# Designing a nanobody against a Pseudomonas DUF1652 protein

The target is a DUF1652 domain-containing protein from the Pseudomonas syringae group. The site combines a helical face, an adjacent strand and the loop that follows that strand.

Target sequence: MYSKPDLQRILETAFSPSRCECVMAANDTFSVKLLNPESGDLQLYVTGMPLSELSTSRSIARLVLSLKEQRDLMGQMELSMKRLG

Starting nanobody: QVQLVESVGGLVQPGDSLRLSCAASGPTSSGYNMAWFRQVPGKEREFVSHITSTGFTFYADSVEGRFTISRDSAKRTVYLQMNTLAPEDTAAYYCAALSNGSIISYSAQQYDSWGQGTLVTVSS

Here is the predicted structure of the unmutated complex.
């Protein structure tokens, strides 16, 4: 079981090249904000996540993978919308 | 503003299944996320599941493996298939929408549109 500082370190390093801002709240929830490292534009924001969702290294890895895929799909959709417009 | 209408819930026995639907009407942004929450009187709304505009699904630990969220974008409808129901699943179930698809939230406060709620009762 990971400590809060260890979880924060893991998450903040997991999303390269995105800049990750991880905030821990007192009610055992946290948020993860992924930003474009050059522009600062928001790519993905996950908020209110209970720490219980991240109790094992497997659950952390699964979440990180899912969020990376969502980030990438949202980015590709935005590019497609611009080209059509 | 999106308007959300849940299907009628029900009274079921432990072990039964029930499917809820949530129909969305009104203007639709290019990428809204949909979620289900539930509430027992005297408690805050509890996250159950959500589905992103791109089809990714997330579940609370208490329902993972038993509940399935899905969406039919052609019909603008979101479903919650609830299998292996137990008395602790008894609650008012709410459909919610979040117009900013870049936000995934386990917190009810982030959702900008809500259905009226529908009662699911699992007898003991």
């Amino acid at each position: 079981m990971y400590s809060k500082p260890d979880l924060q370190r893991i998450l903040e390093t997991a999303f390269s090249p995105s800049r990750c801002e991880c905030v821990m709240a007192a009610n055992d929830t946290f948020s993860v904000k992924l930003l474009n490292p050059e522009s600062g534009d928001l790519q993905l924001y996950v908020t209110g996540m209970p720490l219980s969702e991240l109790s094992t290294s497997r659950s952390i890895a699964r979440l990180v993978l899912s969020l990376k895929e969502q980030r990438d799909l949202m980015g590709q959709m935005e590019l497609s919308m611009k080209r059509l417009g | 503003q999106v308007q959300l209408v849940e299907s009628v819930g029900g009274l079921v026995q432990p072990g039964d299944s029930l499917r809820l639907s949530c129909a969305a009407s009104g203007p639709t942004s290019s990428g809204y996320n949909m979620a289900w929450f539930r509430q027992v009187p005297g408690k805050e709304r509890e996250f159950v599941s959500h589905i992103t505009s791109t089809g990714f699904t997330f579940y609370a630990d208490s329902v993972e493996g038993r509940f399935t969220i899905s969406r039919d974008s052609a019909k603008r409808t979101v479903y919650l298939q609830m299998n292996t129901l137990a008395p602790e699943d008894t609650a008012a179930y709410y459909c919610a929408a979040l117009s900013n698809g870049s936000i995934i939230s386990y917190s009810a406060q982030q959702y900008d549109s809500w259905g009226q709620g529908t009662l699911v009762t699992v007898s003991s």

Residues are numbered sequentially along each chain, not by an antibody scheme. Every structure and binding outcome here is a computational prediction, not a measurement.

Initially, the binder's CDR2 loop lies against the target helix around S66 and Q70, while CDR3 pairs its backbone with target strand residues Y45 and T47. Substitutions are always in the binder, and each variant is built from and compared with the baseline, the best design so far.

## CDR2 and the helical face

Binder F56 rests against target S66, E69, Q70 and L73, and binder S102 forms a backbone hydrogen bond with target Y45. Is F56->G + S102->G predicted to bind worse than the baseline?

Result: Yes, far worse. No reliable binding pose emerges. Losing the ring and loosening both loops with glycine could each contribute.

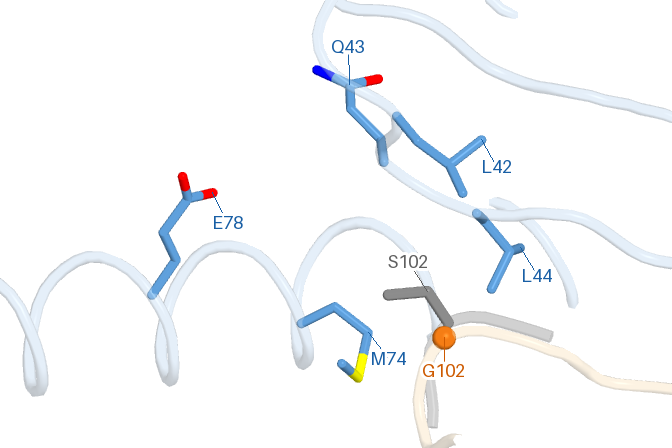
S102->G near target L42, Q43, L44, M74 and E78, with the old side chain gray, the new one orange and target residues blue. The close-ups each come from a single predicted structure, whose polar contacts are dashed; the discussion ignores those that don't recur across predictions.

F56->I replaces that same ring on the target helix with a branched side chain. Would it be expected to raise or lower binding?

Result: Raise it, most likely. I56 keeps the same partners, binder F58 gains target L63, and binder framework residues D61 and E64 reach target R62, D61 through a salt bridge. The smaller hydrophobic group may let the binder settle closer. F56->I joins the baseline.

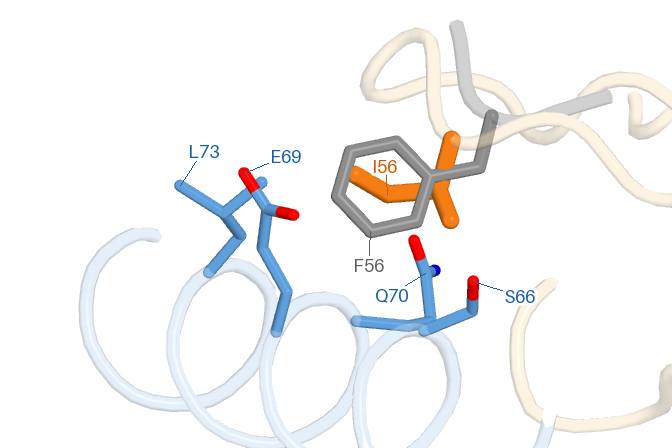
F56->I beside target S66, E69, Q70 and L73.

Binder I56 now touches target S66, E69, Q70 and L73. How would you characterise the predicted outcome of I56->R?

Result: Impaired binding. R56 forms a salt bridge with target E69 but leaves S66 and L73, and the contacts of binder F58 with target L63 and binder E64 with target R62 disappear. An exposed charge pair apparently cannot replace snug packing.

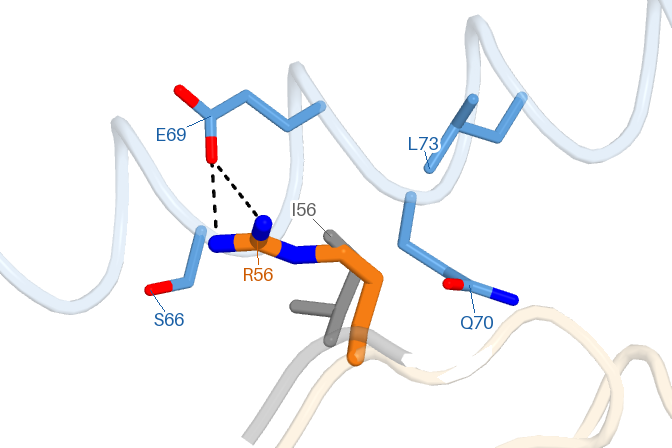
I56->R beside target S66, E69, Q70 and L73.

Next to I56, binder F58 covers target L63, S66 and L67. What does I56->Y + F58->L do to modelled binding?

Result: It impairs binding. Y56 retains only target S66 and Q70, L58 has no lasting partner, and the framework loses its contacts with target E53 and R62. Leucine may be too short here, though tyrosine could share the blame.

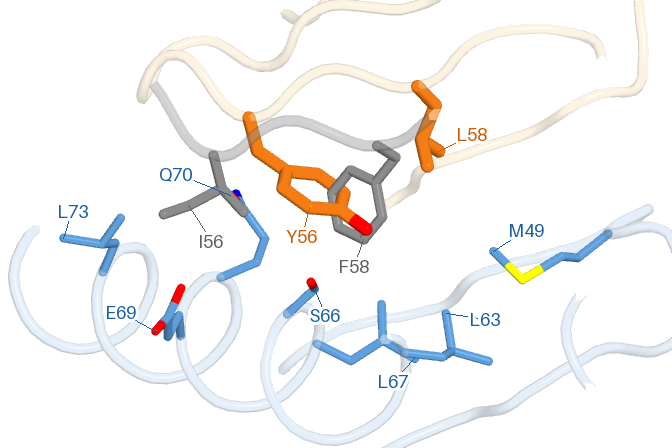
I56->Y + F58->L among target M49, L63, S66, L67, E69, Q70 and L73.

## CDR3, the strand and the neighbouring helix

Binder G101 only grazes target Q70 and M74, while S102 bonds to the backbone of target Y45. Can you tell how predicted binding shifts, if at all, with G101->N + S102->N?

Result: It hardly shifts, so the baseline stays. N101 remains marginal and N102 keeps the backbone bond, which plausibly needs no particular side chain.

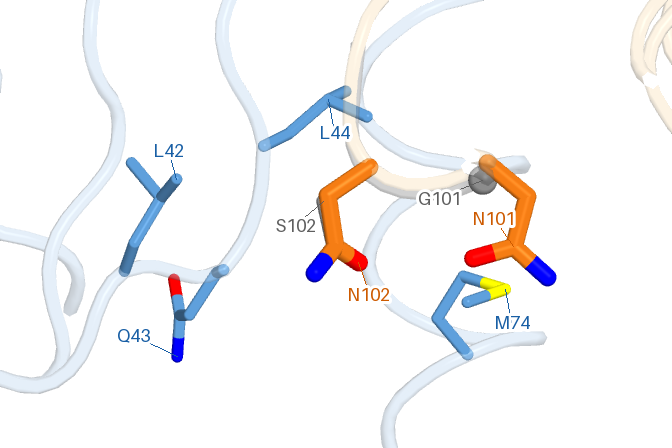
G101->N + S102->N near target L42, Q43, L44 and M74.

Binder F58 lies on target L63, S66 and L67, and binder S105 hydrogen-bonds to target T47. Is F58->Y + S105->R predicted to bind worse than the baseline?

Result: Yes, far worse, with no dependable pose. The added hydroxyl may be unwelcome among leucines, or arginine may be too large for the serine's place.

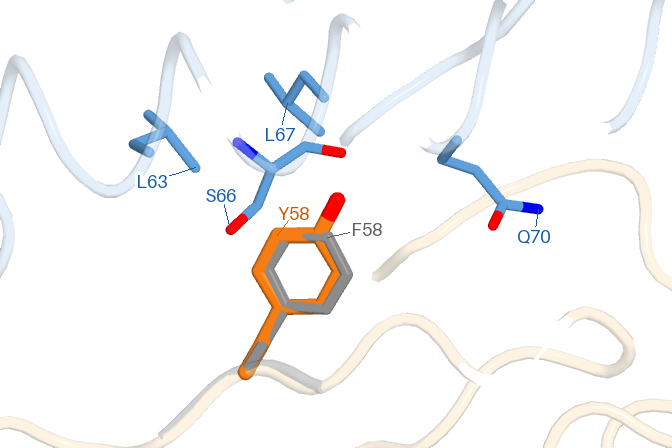
F58->Y, overlaid on the baseline pose, with target L63, S66, L67 and Q70.

Binder T54 hydrogen-bonds to target Q70 and touches L73 and M77. Binder I104 pairs with the backbone of target Y45 and T47 and leans on V46. Would T54->L + I104->F be expected to raise or lower binding?

Result: Lower it, most likely by a lot. L54 meets target L73 and M74 but lacks the hydrogen bond. F104 keeps the pairing and adds target L44, L67 and Q70, while binder E64 leaves target R62. The ring may crowd the space between strand and helix, but the contacts do not clearly explain the drop.

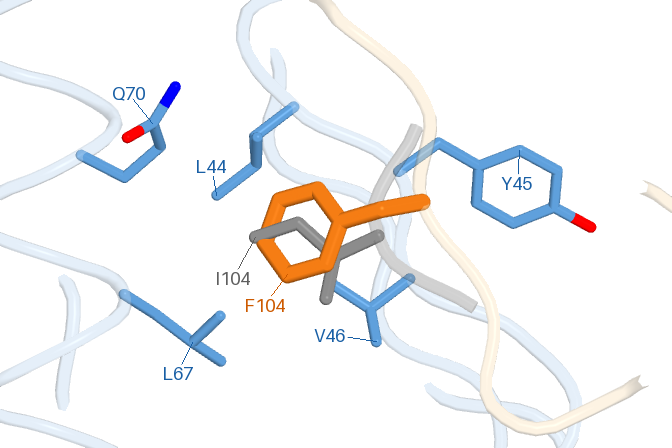
I104->F among target L44, Y45, V46, L67 and Q70.

Binder Y106 lies over target V46, M49 and P50 and pairs with the backbone of T47, which binder Q110 just brushes. How would you characterise the predicted outcome of Y106->D + Q110->R?

Result: Severely impaired binding, and the binder's placement becomes uncertain. A short, charged aspartate probably suits this nonpolar patch poorly, though the arginine's share is unknown.

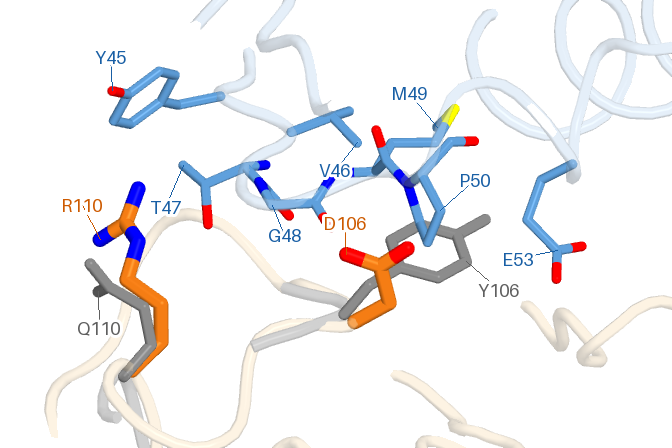
Y106->D + Q110->R, overlaid on the baseline pose, with target Y45 through P50 and E53.

Binder S102 and I104 both pair with the target strand, and I104 also touches target V46. What does S102->Y + I104->N do to modelled binding?

Result: It impairs binding greatly, leaving no convincing pose. Asparagine may bring an unsatisfied polar group into hydrophobic surroundings, and tyrosine may be too bulky.

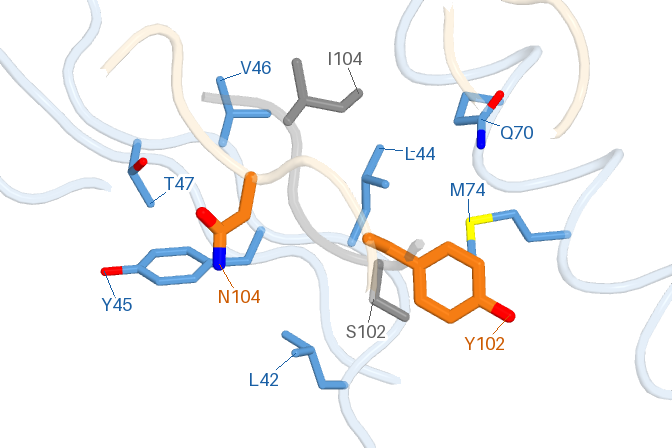
S102->Y + I104->N, overlaid on the baseline pose, with target L42, L44, Y45, V46, T47, Q70 and M74.

## Around target M74 and the loop after the strand

Binder T54 engages target Q70, L73 and M77, and binder I56 spans target S66, E69, Q70 and L73. How does predicted binding shift, if at all, with T54->Q + I56->Y?

Result: It shifts sharply downward. Q54 hydrogen-bonds to target Q70 and Y56 to target S66, but neither reaches L73. Binder F58 also loses target L63, and binder S105 its bond to target T47. Polar bonds seem a poor trade for hydrophobic contact here.

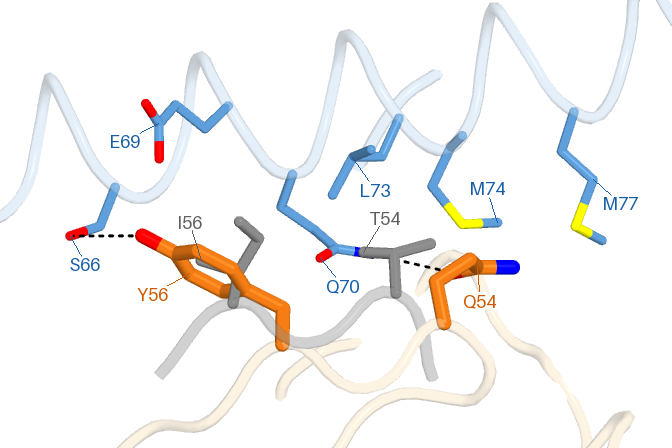
T54->Q + I56->Y with target S66, E69, Q70, L73, M74 and M77.

Binder G101 sits at the fringe of target Q70 and M74, and binder S107 at the fringe of target T47 and G48. Is G101->P + S107->A predicted to bind worse than the baseline?

Result: No, it is better. P101 settles against target M74, A107 stays peripheral, and binder I104 slips off target V46. The new contact or a steadier loop may help, but neither substitution can be credited alone. Both enter the baseline.

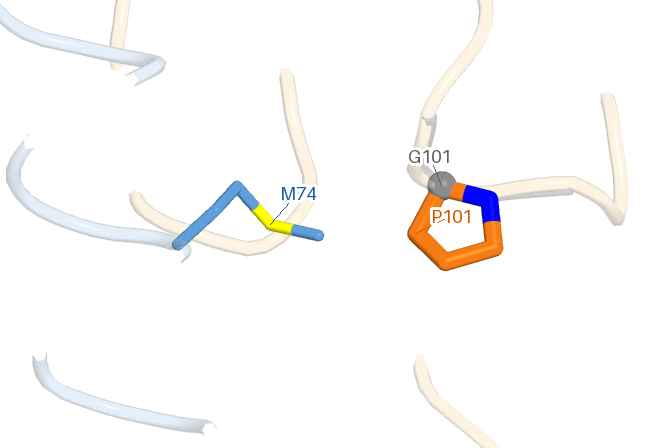
G101->P beside target M74.

Binder I103 rests on target Y45, and binder Y106 covers target V46, M49 and P50 while pairing with T47. Would I103->T + Y106->R be expected to raise or lower binding?

Result: Lower it, probably a great deal. T103 scarcely reaches target Y45. R106 forms a salt bridge with target E53 but loses V46 and the T47 pairing, and binder I56 and F58 each shed a helix contact. The binder may shift to accommodate the new charge pair.

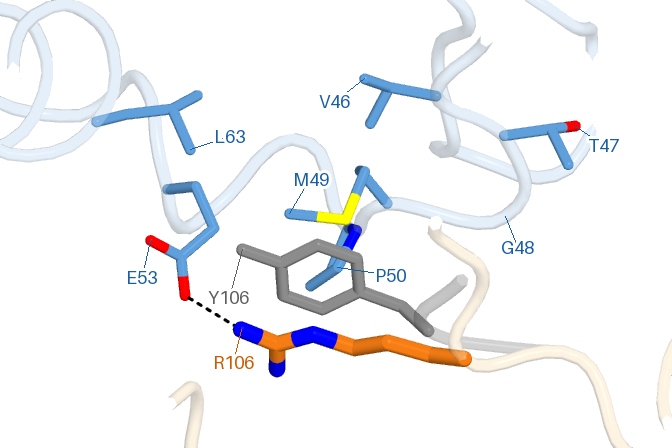
Y106->R with target V46 through P50, E53 and L63.

Binder T54 hydrogen-bonds to target Q70 and touches L73, while binder S102 holds only the backbone of target Y45. How would you characterise the predicted outcome of T54->L + S102->L?

Result: Improved binding. L54 gives up the hydrogen bond and contacts target L73 and M74. L102 keeps its backbone bond and adds target L42 and M74, as binder P101 leaves M74 and Y106 gains target E53. The leucines likely bury a shared hydrophobic patch, and both are carried forward. In hindsight, I104->F is the likelier culprit in the earlier variant containing T54->L.

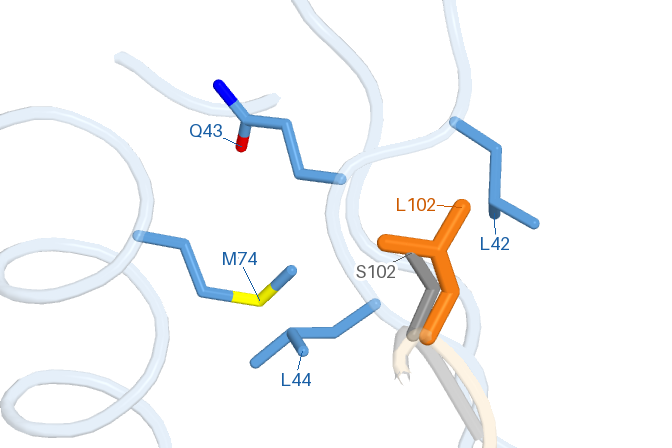
S102->L with target L42, Q43, L44 and M74.

## The helix near E69 and the strand's surface

Binder I56 spans target S66, E69, Q70 and L73, and binder I103 lies on target Y45. What does I56->D + I103->L do to modelled binding?

Result: It impairs binding. L103 keeps target Y45 and adds T47. D56 hydrogen-bonds to the backbone of target Q70 but loses S66 and L73 and sits near the like-charged E69. Repulsion and lost packing are plausible causes.

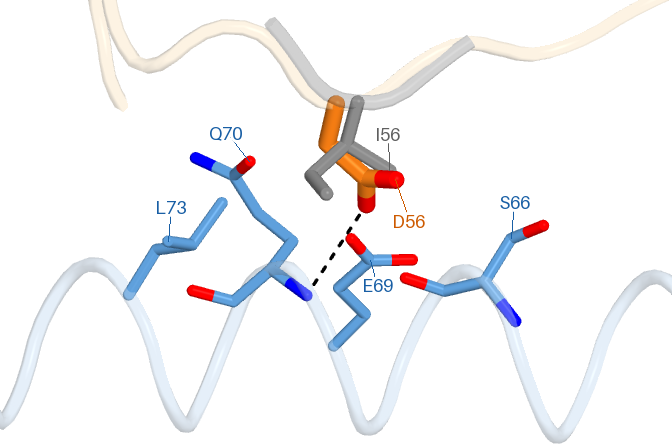
I56->D beside target S66, E69, Q70 and L73.

Binder L54 touches target L73 and M74, while binder Y106 covers target V46, M49, P50 and E53 and pairs with T47. Can you tell how predicted binding shifts, if at all, with L54->M + Y106->T?

Result: It shifts downward. M54 adds target Q70 and M77, but T106 keeps only M49, with a new hydrogen bond to the backbone of target G48. Framework contacts with target E53 and R62 also fade. Losing the ring's broad coverage may outweigh the gains.

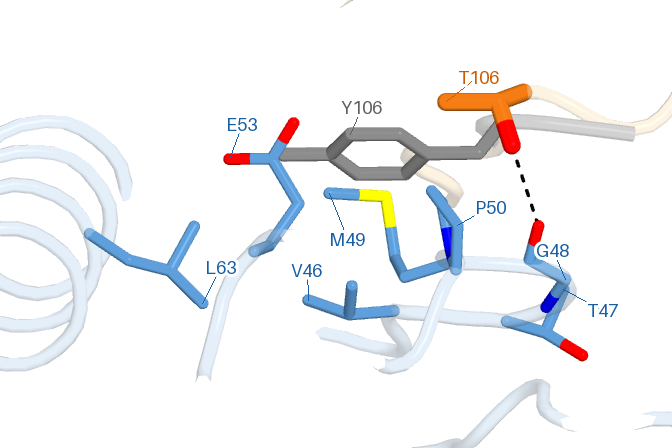
Y106->T with target V46 through P50, E53 and L63.

Binder P101 now only skims target Q70 and M74, as binder A107 does target T47 and G48. Is P101->L + A107->T predicted to bind worse than the baseline?

Result: No, they are comparable, and the baseline stands. L101 stays marginal, T107 touches target G48, and binder S105 loses its bond to target T47. These edge positions appear tolerant.

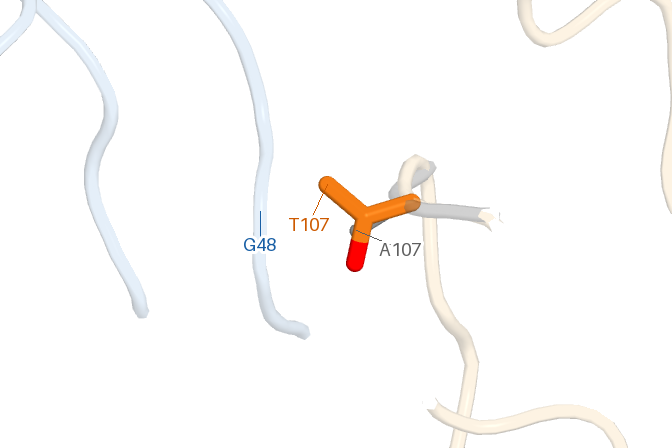
A107->T beside target G48.

Binder I56 still contacts target S66, E69, Q70 and L73, and binder I103 target Y45. Would I56->E + I103->M be expected to raise or lower binding?

Result: Lower it, most likely. M103 preserves the contact with target Y45. E56 hydrogen-bonds to target S66 but leaves L73 and brings negative charge near E69, probably repeating the aspartate's difficulty.

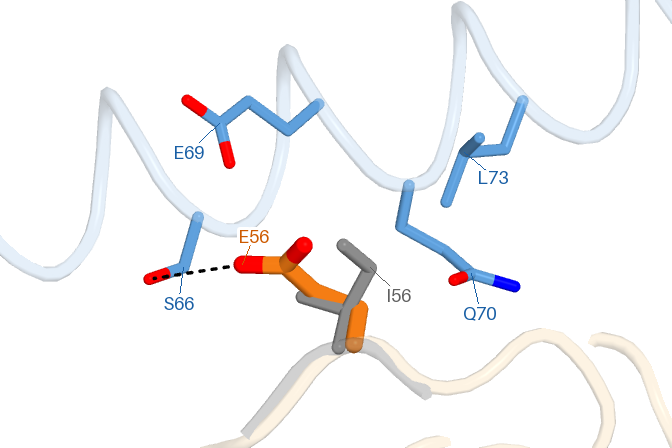
I56->E beside target S66, E69, Q70 and L73.

## The whole interface

The best design carries T54->L + F56->I + G101->P + S102->L + S107->A. It is predicted to bind far better than the starting nanobody, with a confidently modelled interface.

Final sequence: QVQLVESVGGLVQPGDSLRLSCAASGPTSSGYNMAWFRQVPGKEREFVSHITSLGITFYADSVEGRFTISRDSAKRTVYLQMNTLAPEDTAAYYCAALSNPLIISYAAQQYDSWGQGTLVTVSS

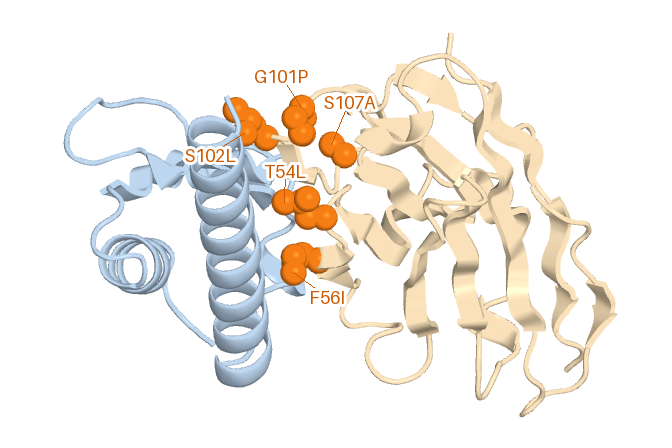
The final complex, with the target pale blue, the binder pale orange and side chains that differ from the start as orange spheres.

Along the helix, the predictions favor hydrophobic side chains of the right size: isoleucine at binder position 56, phenylalanine at 58 over target L63 and L67, and leucines at 54 and 102 around target M74. Binder T52 supplies a hydrogen bond to target Q70, and framework residues D61 and E64 meet target E53 and R62.

Along the strand, they favor intact backbone pairing through binder positions 102, 104 and 106, with a hydrophobic residue at 103, isoleucine at 104, serine at 105 and tyrosine at 106. Positions 101 and 107 allow more freedom.

They disfavor charge or tyrosine at binder position 56, a bulkier or polar residue at 104, and loss of the ring at 58 or 106, although most of this evidence comes from paired substitutions. Above all, they disfavor giving up hydrophobic packing to gain a salt bridge or hydrogen bond.